Engineer: The target is an S1 RNA-binding domain-containing protein from Mycoplasmatota, possibly just one domain of it, and the binder is a nanobody.

Target sequence: MKNGDIVTGKVKSINKNYFWVDLPNDYQGVVFIQEVSDYYIKNLSEMFVLGDEIKLKVLSVSHRNKKASLSFKAIRPKYLKIPFTYKINETKNGFENLFQHAKKEVEKWRK

Starting nanobody: QVQLVESGGGLVQPGRSLRLSCAASGYTISDGFIAWYRQAPGKQRELVASIDFTGRTYYADSVKGRFTISRDNGKNTVYLQMNSLKPEDTAVYYCNVELDEYWGQGTQVTVSS

Backbone model:
């Protein structure tokens, strides 16, 4: 797992200003409220439920502590005021996979 | 064995400043998600500020612009600079390593004239 990867996290706990997820290989991730949406969010517990499996973009990782800082909005144009500002500095395939995942997630949330 | 020791609390007049310190042993601060919480008598413990291992910071609305969290990796210490203190900032302040549930014993901050 490295910066820019798309990972699936399972929601472990939800606080007022962030939530925690379990990640593969015993990693844990945090999603700050500012990484959930560019728009106002009244209550994180109304958006997320414990046990939800959510695709998230890795912003940074500490391998020694097995912890990551993650973004929900980075791959979901619905939650961005400027939806074309996200990027992946991985491989060419990584960028294409991110774009297809973001497109698919937007369609899912529109329903 | 992980220990977190808070210091720098005290009695101060409104409008003054204090700097709290959280010195860690047995834990590397630069690798952690470190937070300051506070608890006033009869109130729930609330998040004040946090800093992650990349240096990203987060602040409660009630302290934005007045408090600054920082760390010194060489001293393995996290700081909370508290400026323009108000009576409503009176509380016991705790540092915490999030998810690992390591807590300090707290330091009292009292703001009164």

What is the site like?

Analyst: Its strands carry aromatic Tyr18, Trp20 and Phe32, along with Val30, Ser60, Lys67 and Ser69. The target's Gln34 and Glu35 are helical, and its Arg64 and Asn65 lie in a loop. Numbering is sequential along each chain, with no antibody scheme. All structures and binding effects here are computed and would need experimental confirmation.

Engineer: Does predicted binding go up, down or stay flat with Ser30→Ala in the nanobody's CDR1?

Analyst: Flat. The edit removes a hydroxyl, but neither version docks reliably, so there are no contacts to compare. The starting design remains the current lead.

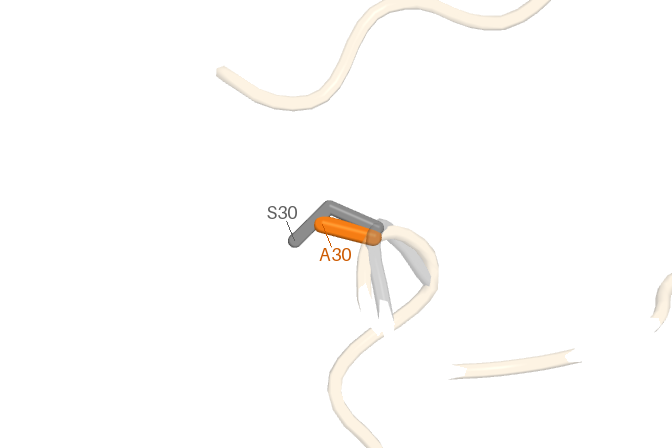
Ser30→Ala is overlaid on the new pose, old side chain gray and new orange, with no target residue (blue in close-ups) near enough to draw. Here and below, any dashes link polar atoms that lie close in one sampled model; some don't hold up in repeat predictions, and the text doesn't count them.

Engineer: Does Phe33→Met in CDR1 strengthen or weaken the modelled complex?

Analyst: Neither. With a flexible chain replacing the ring, the binder still has no settled placement, and the edit is dropped.

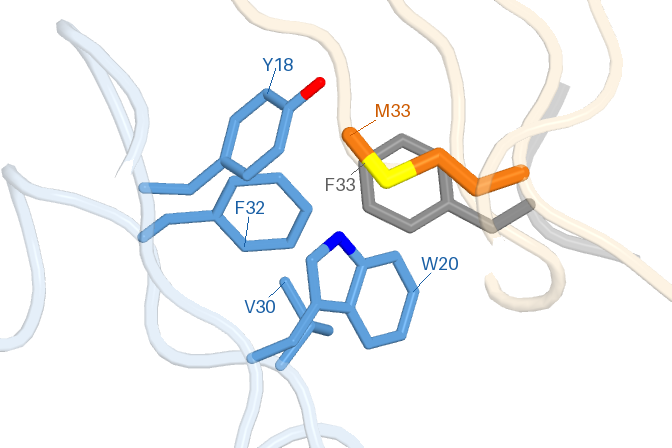
Phe33→Met is shown with target Tyr18, Trp20, Val30 and Phe32.

Engineer: True or false: the CDR1 variant Ile34→Leu and the current lead bind about equally?

Analyst: False; it is predicted to bind far better and becomes the current lead. A credible pose emerges, yet Leu34 makes no consistent contact with the target. Moving the side chain's branch point may help shape CDR1 from within, but that is an inference.

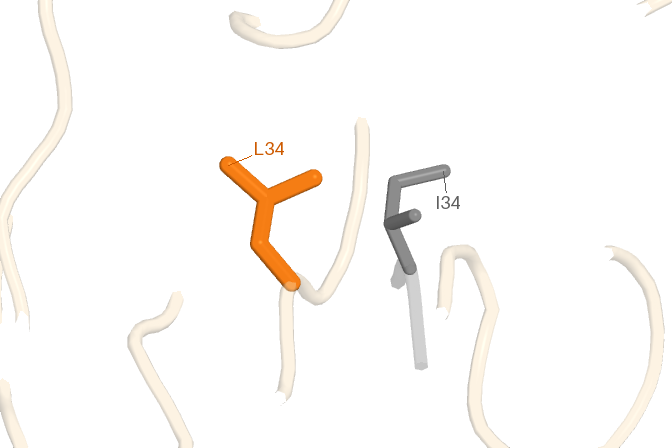
Ile34→Leu is shown with no target residue close enough to draw.

Engineer: Up, down or flat for Ser50→Thr in CDR2?

Analyst: Up in the prediction, so it joins Leu34 in the current lead. Both residues rest against target Phe32, and threonine's extra methyl may fit the ring more snugly. Elsewhere, binder Asp100 gains a hydrogen bond to target Trp20, while binder Asp52 loses contact with target Ser69.

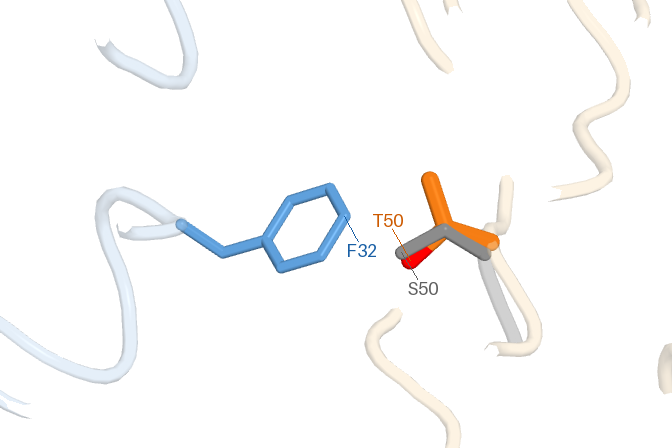
Ser50→Thr is shown beside target Phe32.

Engineer: Does Tyr58→Phe in CDR2 strengthen or weaken the complex?

Analyst: It weakens the modelled complex greatly. The ring still meets target Phe32, Gln34 and Glu35, but the hydrogen bond to Glu35 goes, suggesting the hydroxyl matters. Binder Asp100 also loses its bond to target Trp20, and a new one from binder Tyr37 to target Tyr18 does not compensate.

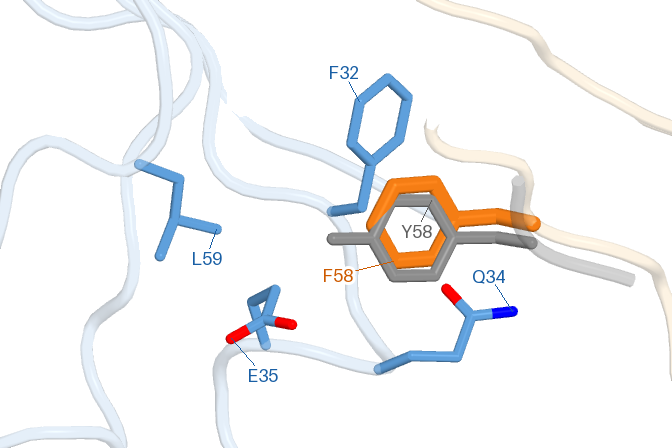
Tyr58→Phe is shown with target Phe32, Gln34, Glu35 and Leu59.

Engineer: Suppose I say Leu99→Met in CDR3 leaves binding about the same. True?

Analyst: False; predicted binding is far worse. Leucine nestles among target Tyr18, Trp20, Val30 and Phe32, whereas methionine reaches Trp20 and Gln28. The salt bridge from binder Glu98 to target Lys67 also disappears. Both side chains are hydrophobic, so leucine's branched shape probably counts.

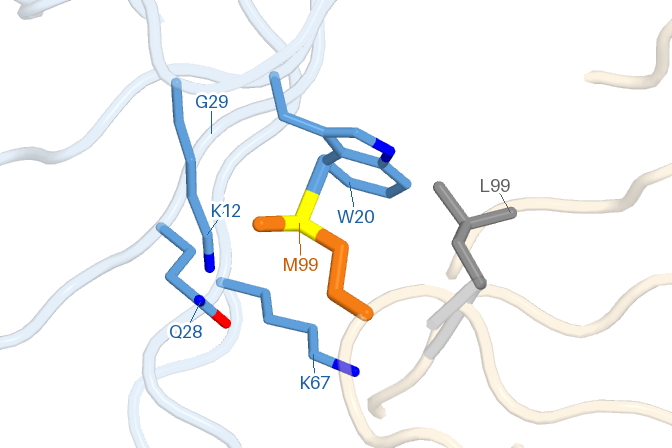
Leu99→Met is overlaid on the new pose, near target Trp20, Gln28 and Lys67.

Engineer: Which way does binding move, if at all, with Phe33→Ile in CDR1?

Analyst: The prediction is flat, so Phe33 stays. Its ring lies against target Trp20, Val30, Phe32, Lys67 and Ser69, while isoleucine only grazes the first three. The contacts don't explain why that loss is tolerated.

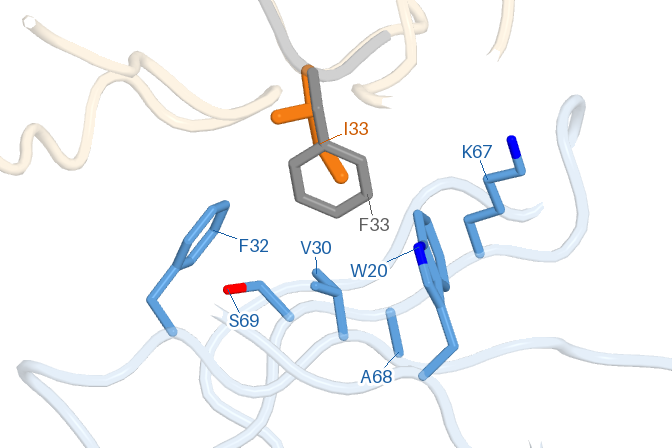
Phe33→Ile is shown with target Trp20, Val30, Phe32 and Lys67 through Ser69.

Engineer: Is the complex stronger or weaker with Tyr58→Met in CDR2?

Analyst: Much weaker, as computed. Tyrosine's packing and its hydrogen bond to target Glu35 give way to an uncertain pose. Methionine offers neither the ring nor the hydroxyl that this patch seems to favor.

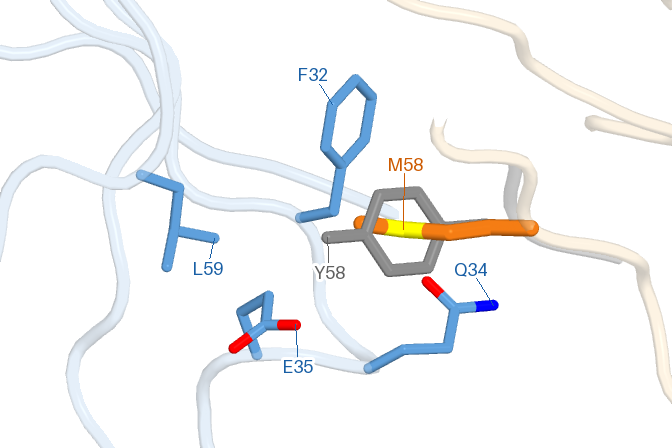
Tyr58→Met is shown with target Phe32, Gln34, Glu35 and Leu59.

Engineer: True or false: Asp100→Glu in CDR3 roughly matches the current lead?

Analyst: False; it is expected to bind far worse. Aspartate hydrogen-bonds to target Tyr18 and Trp20, while glutamate holds no lasting contact. The charge is unchanged, so the extra methylene probably misplaces the carboxylate. A new salt bridge from binder Arg56 to target Glu35 does not rescue it.

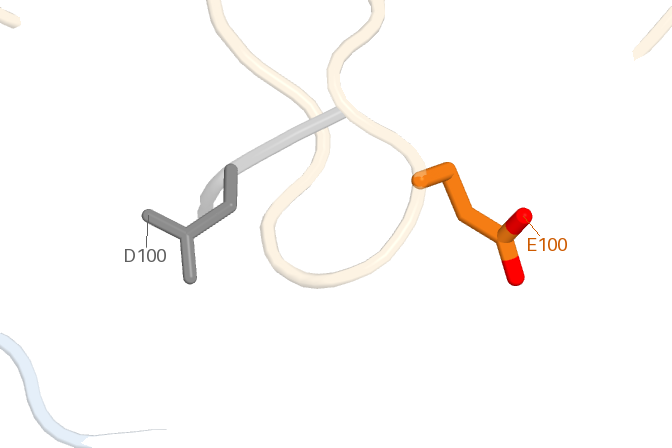
Asp100→Glu is overlaid on the new pose, with no target residue near enough to draw.

Engineer: Up, down or flat with Tyr59→Trp in CDR2?

Analyst: Predicted binding goes down. The backbone hydrogen bond to target Gln34 survives, but binder Asp100 loses its packing against target Tyr18 and its bond to Trp20. The larger ring may shift the binder indirectly.

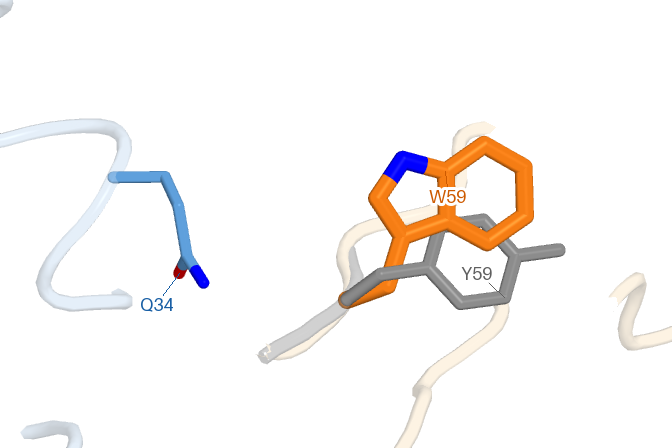
Tyr59→Trp is shown beside target Gln34.

Engineer: Does Phe53→Trp in CDR2 tighten or loosen binding?

Analyst: It loosens predicted binding sharply. Phenylalanine covers target Ser60, Val61, Ser62, Lys67 and Ala68; tryptophan trades Ser60 for Ser69. Binder Asp52 and Thr54 also lose hold of Ser60, so the added bulk may displace the loop, despite new contacts elsewhere.

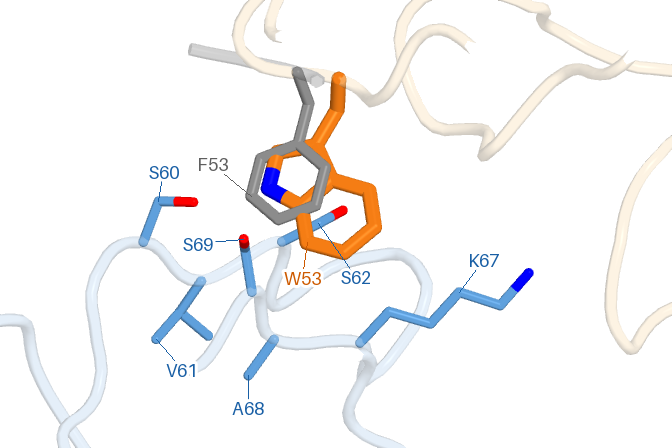
Phe53→Trp is shown with target Ser60 through Ser62 and Lys67 through Ser69.

Engineer: Is it true that Thr50→Asp in CDR2 makes little difference?

Analyst: No; computed binding is far worse. Threonine sits against target Phe32, while the aspartate variant cannot be placed reliably. Burying a negative charge against that ring is likely costly.

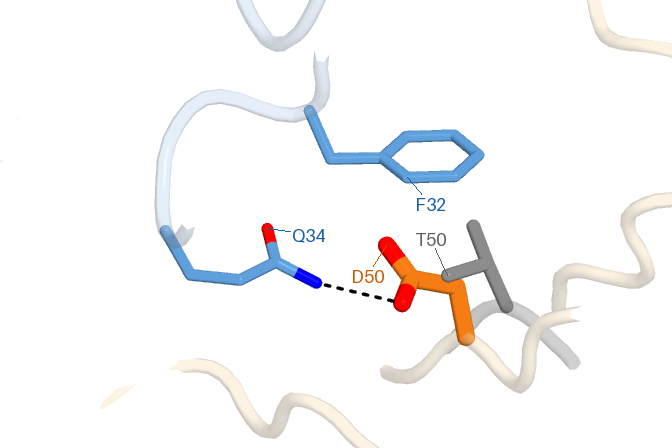
Thr50→Asp is shown with target Phe32 and Gln34.

Engineer: Does Phe53→Gly in CDR2 send binding up, down or nowhere?

Analyst: Far down, by prediction. Glycine keeps none of the ring's packing along the target strands, and binder Phe33 leaves target Trp20 and Val30. Together with the tryptophan result, this suggests a surface suited to phenylalanine's size.

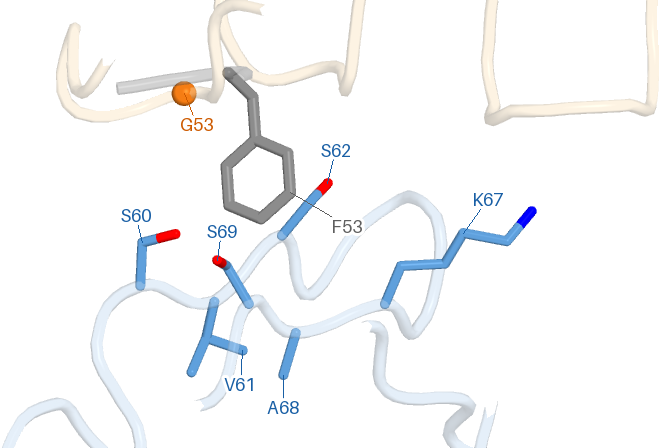
Phe53→Gly is shown with target Ser60 through Ser62 and Lys67 through Ser69.

Engineer: Does Leu99→Tyr in CDR3 strengthen or weaken the complex?

Analyst: It weakens the predicted complex severely, leaving no dependable pose. The longer, rigid side chain may not fit where leucine sits among the target's aromatic rings.

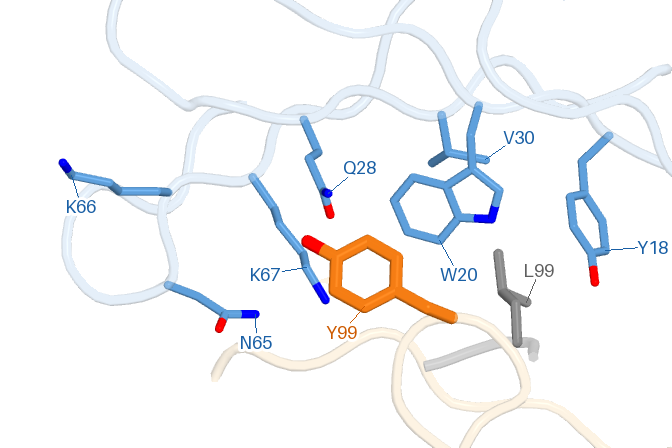
Leu99→Tyr is overlaid on the earlier pose, near target Tyr18, Trp20, Val30 and Lys67.

Engineer: True or false: Asp31→Ile in CDR1 binds about as well as the current lead?

Analyst: True, as modelled, and Asp31 stays. Isoleucine swaps the salt bridge with target Arg64 for packing against it, keeps the backbone hydrogen bond to Asn65 and adds one to Ser62. Backbone bonds need no particular side chain, which may explain the tolerance.

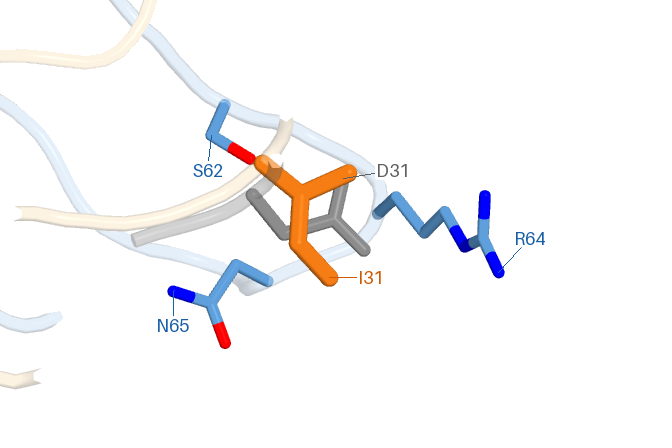
Asp31→Ile is shown with target Ser62, Arg64 and Asn65.

Engineer: Up, down or flat for Asp100→Asn in CDR3?

Analyst: Down, in the computed ranking. Asparagine merely brushes target Tyr18, losing aspartate's hydrogen bonds to Tyr18 and Trp20, and binder Glu98 loses its bond to target Asn65. The size is similar, so the carboxylate appears to matter as well as the length.

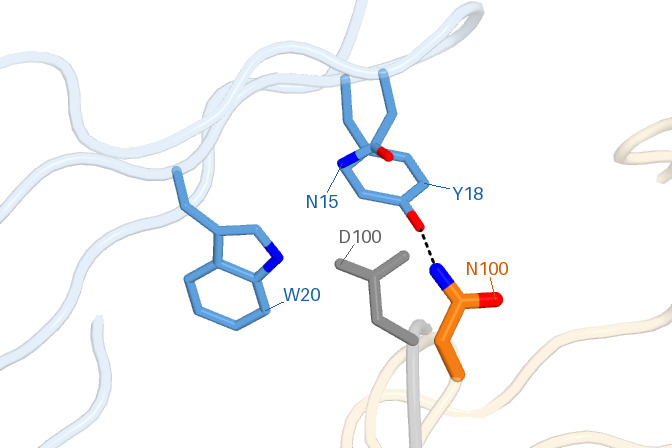
Asp100→Asn is shown with target Asn15, Tyr18 and Trp20.

Engineer: Is the complex stronger or weaker with Thr54→Gly in CDR2?

Analyst: Stronger, as predicted, and this variant becomes the current lead. Threonine's packing against target Ser60 is replaced by a backbone hydrogen bond, and binder Asp52 gains packing and a hydrogen bond with target Ser69. Glycine's flexibility may let the loop settle closer, although binder Asp100 loses its packing against target Tyr18.

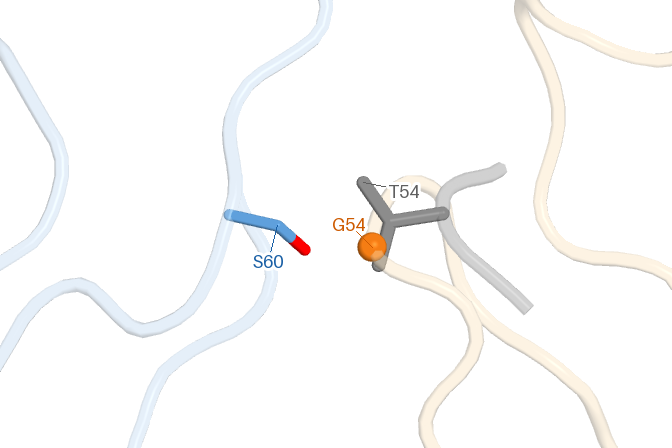
Thr54→Gly is shown beside target Ser60.

Engineer: True or false: Leu99→Ser in CDR3 is about level with this new lead?

Analyst: False; it is predicted to bind far worse. Serine touches target Trp20 and Lys67 but gives up Tyr18, Val30 and Phe32, and binder Tyr59 loses its backbone bond to target Gln34. A small polar residue presumably leaves the hydrophobic patch poorly covered.

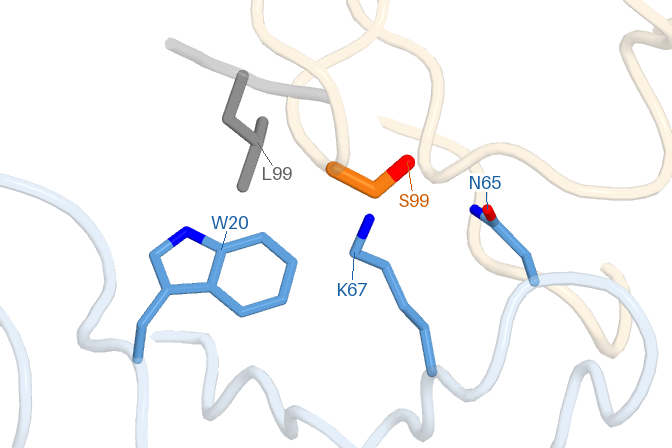
Leu99→Ser is overlaid on the new pose, with target Trp20, Asn65 and Lys67.

Engineer: Which design is best overall?

Analyst: The one carrying Ile34→Leu + Ser50→Thr + Thr54→Gly. It is predicted to bind far better than the start, with a confidently modelled interface.

Final nanobody: QVQLVESGGGLVQPGRSLRLSCAASGYTISDGFLAWYRQAPGKQRELVATIDFGGRTYYADSVKGRFTISRDNGKNTVYLQMNSLKPEDTAVYYCNVELDEYWGQGTQVTVSS

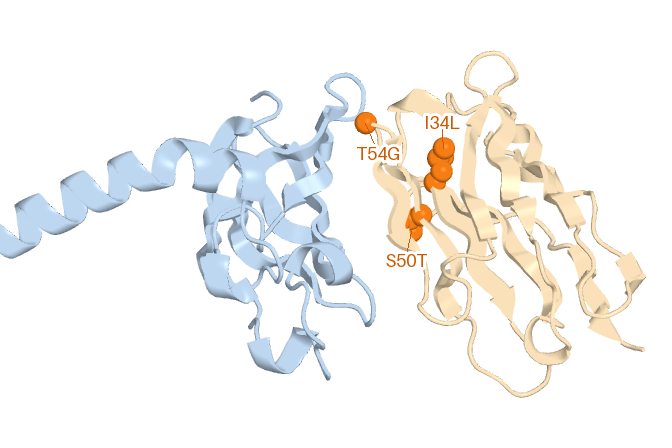
The final complex shows the target in pale blue and the binder in pale orange, with the edited residues as orange spheres.

Engineer: What does this target want from a binder?

Analyst: In CDR3, the predictions favor a branched hydrophobic Leu99 on the target's aromatic patch and a short carboxylate, Asp100, bonding to target Tyr18 and Trp20. In CDR2, they favor uncharged Thr50 against target Phe32, the Phe53 ring across the strands, Gly54 beside target Ser60, and Tyr58 with its hydroxyl available to target Glu35. Binder Leu34 seems to help indirectly, while positions 31 and 33 each tolerate isoleucine.

They disfavor aspartate at binder position 50, tryptophan or glycine at 53, losing the hydroxyl at 58, and tryptophan at 59. Even similar residues fare worse in CDR3, whether methionine at 99 or glutamate or asparagine at 100, so shape and chemistry apparently need to match together.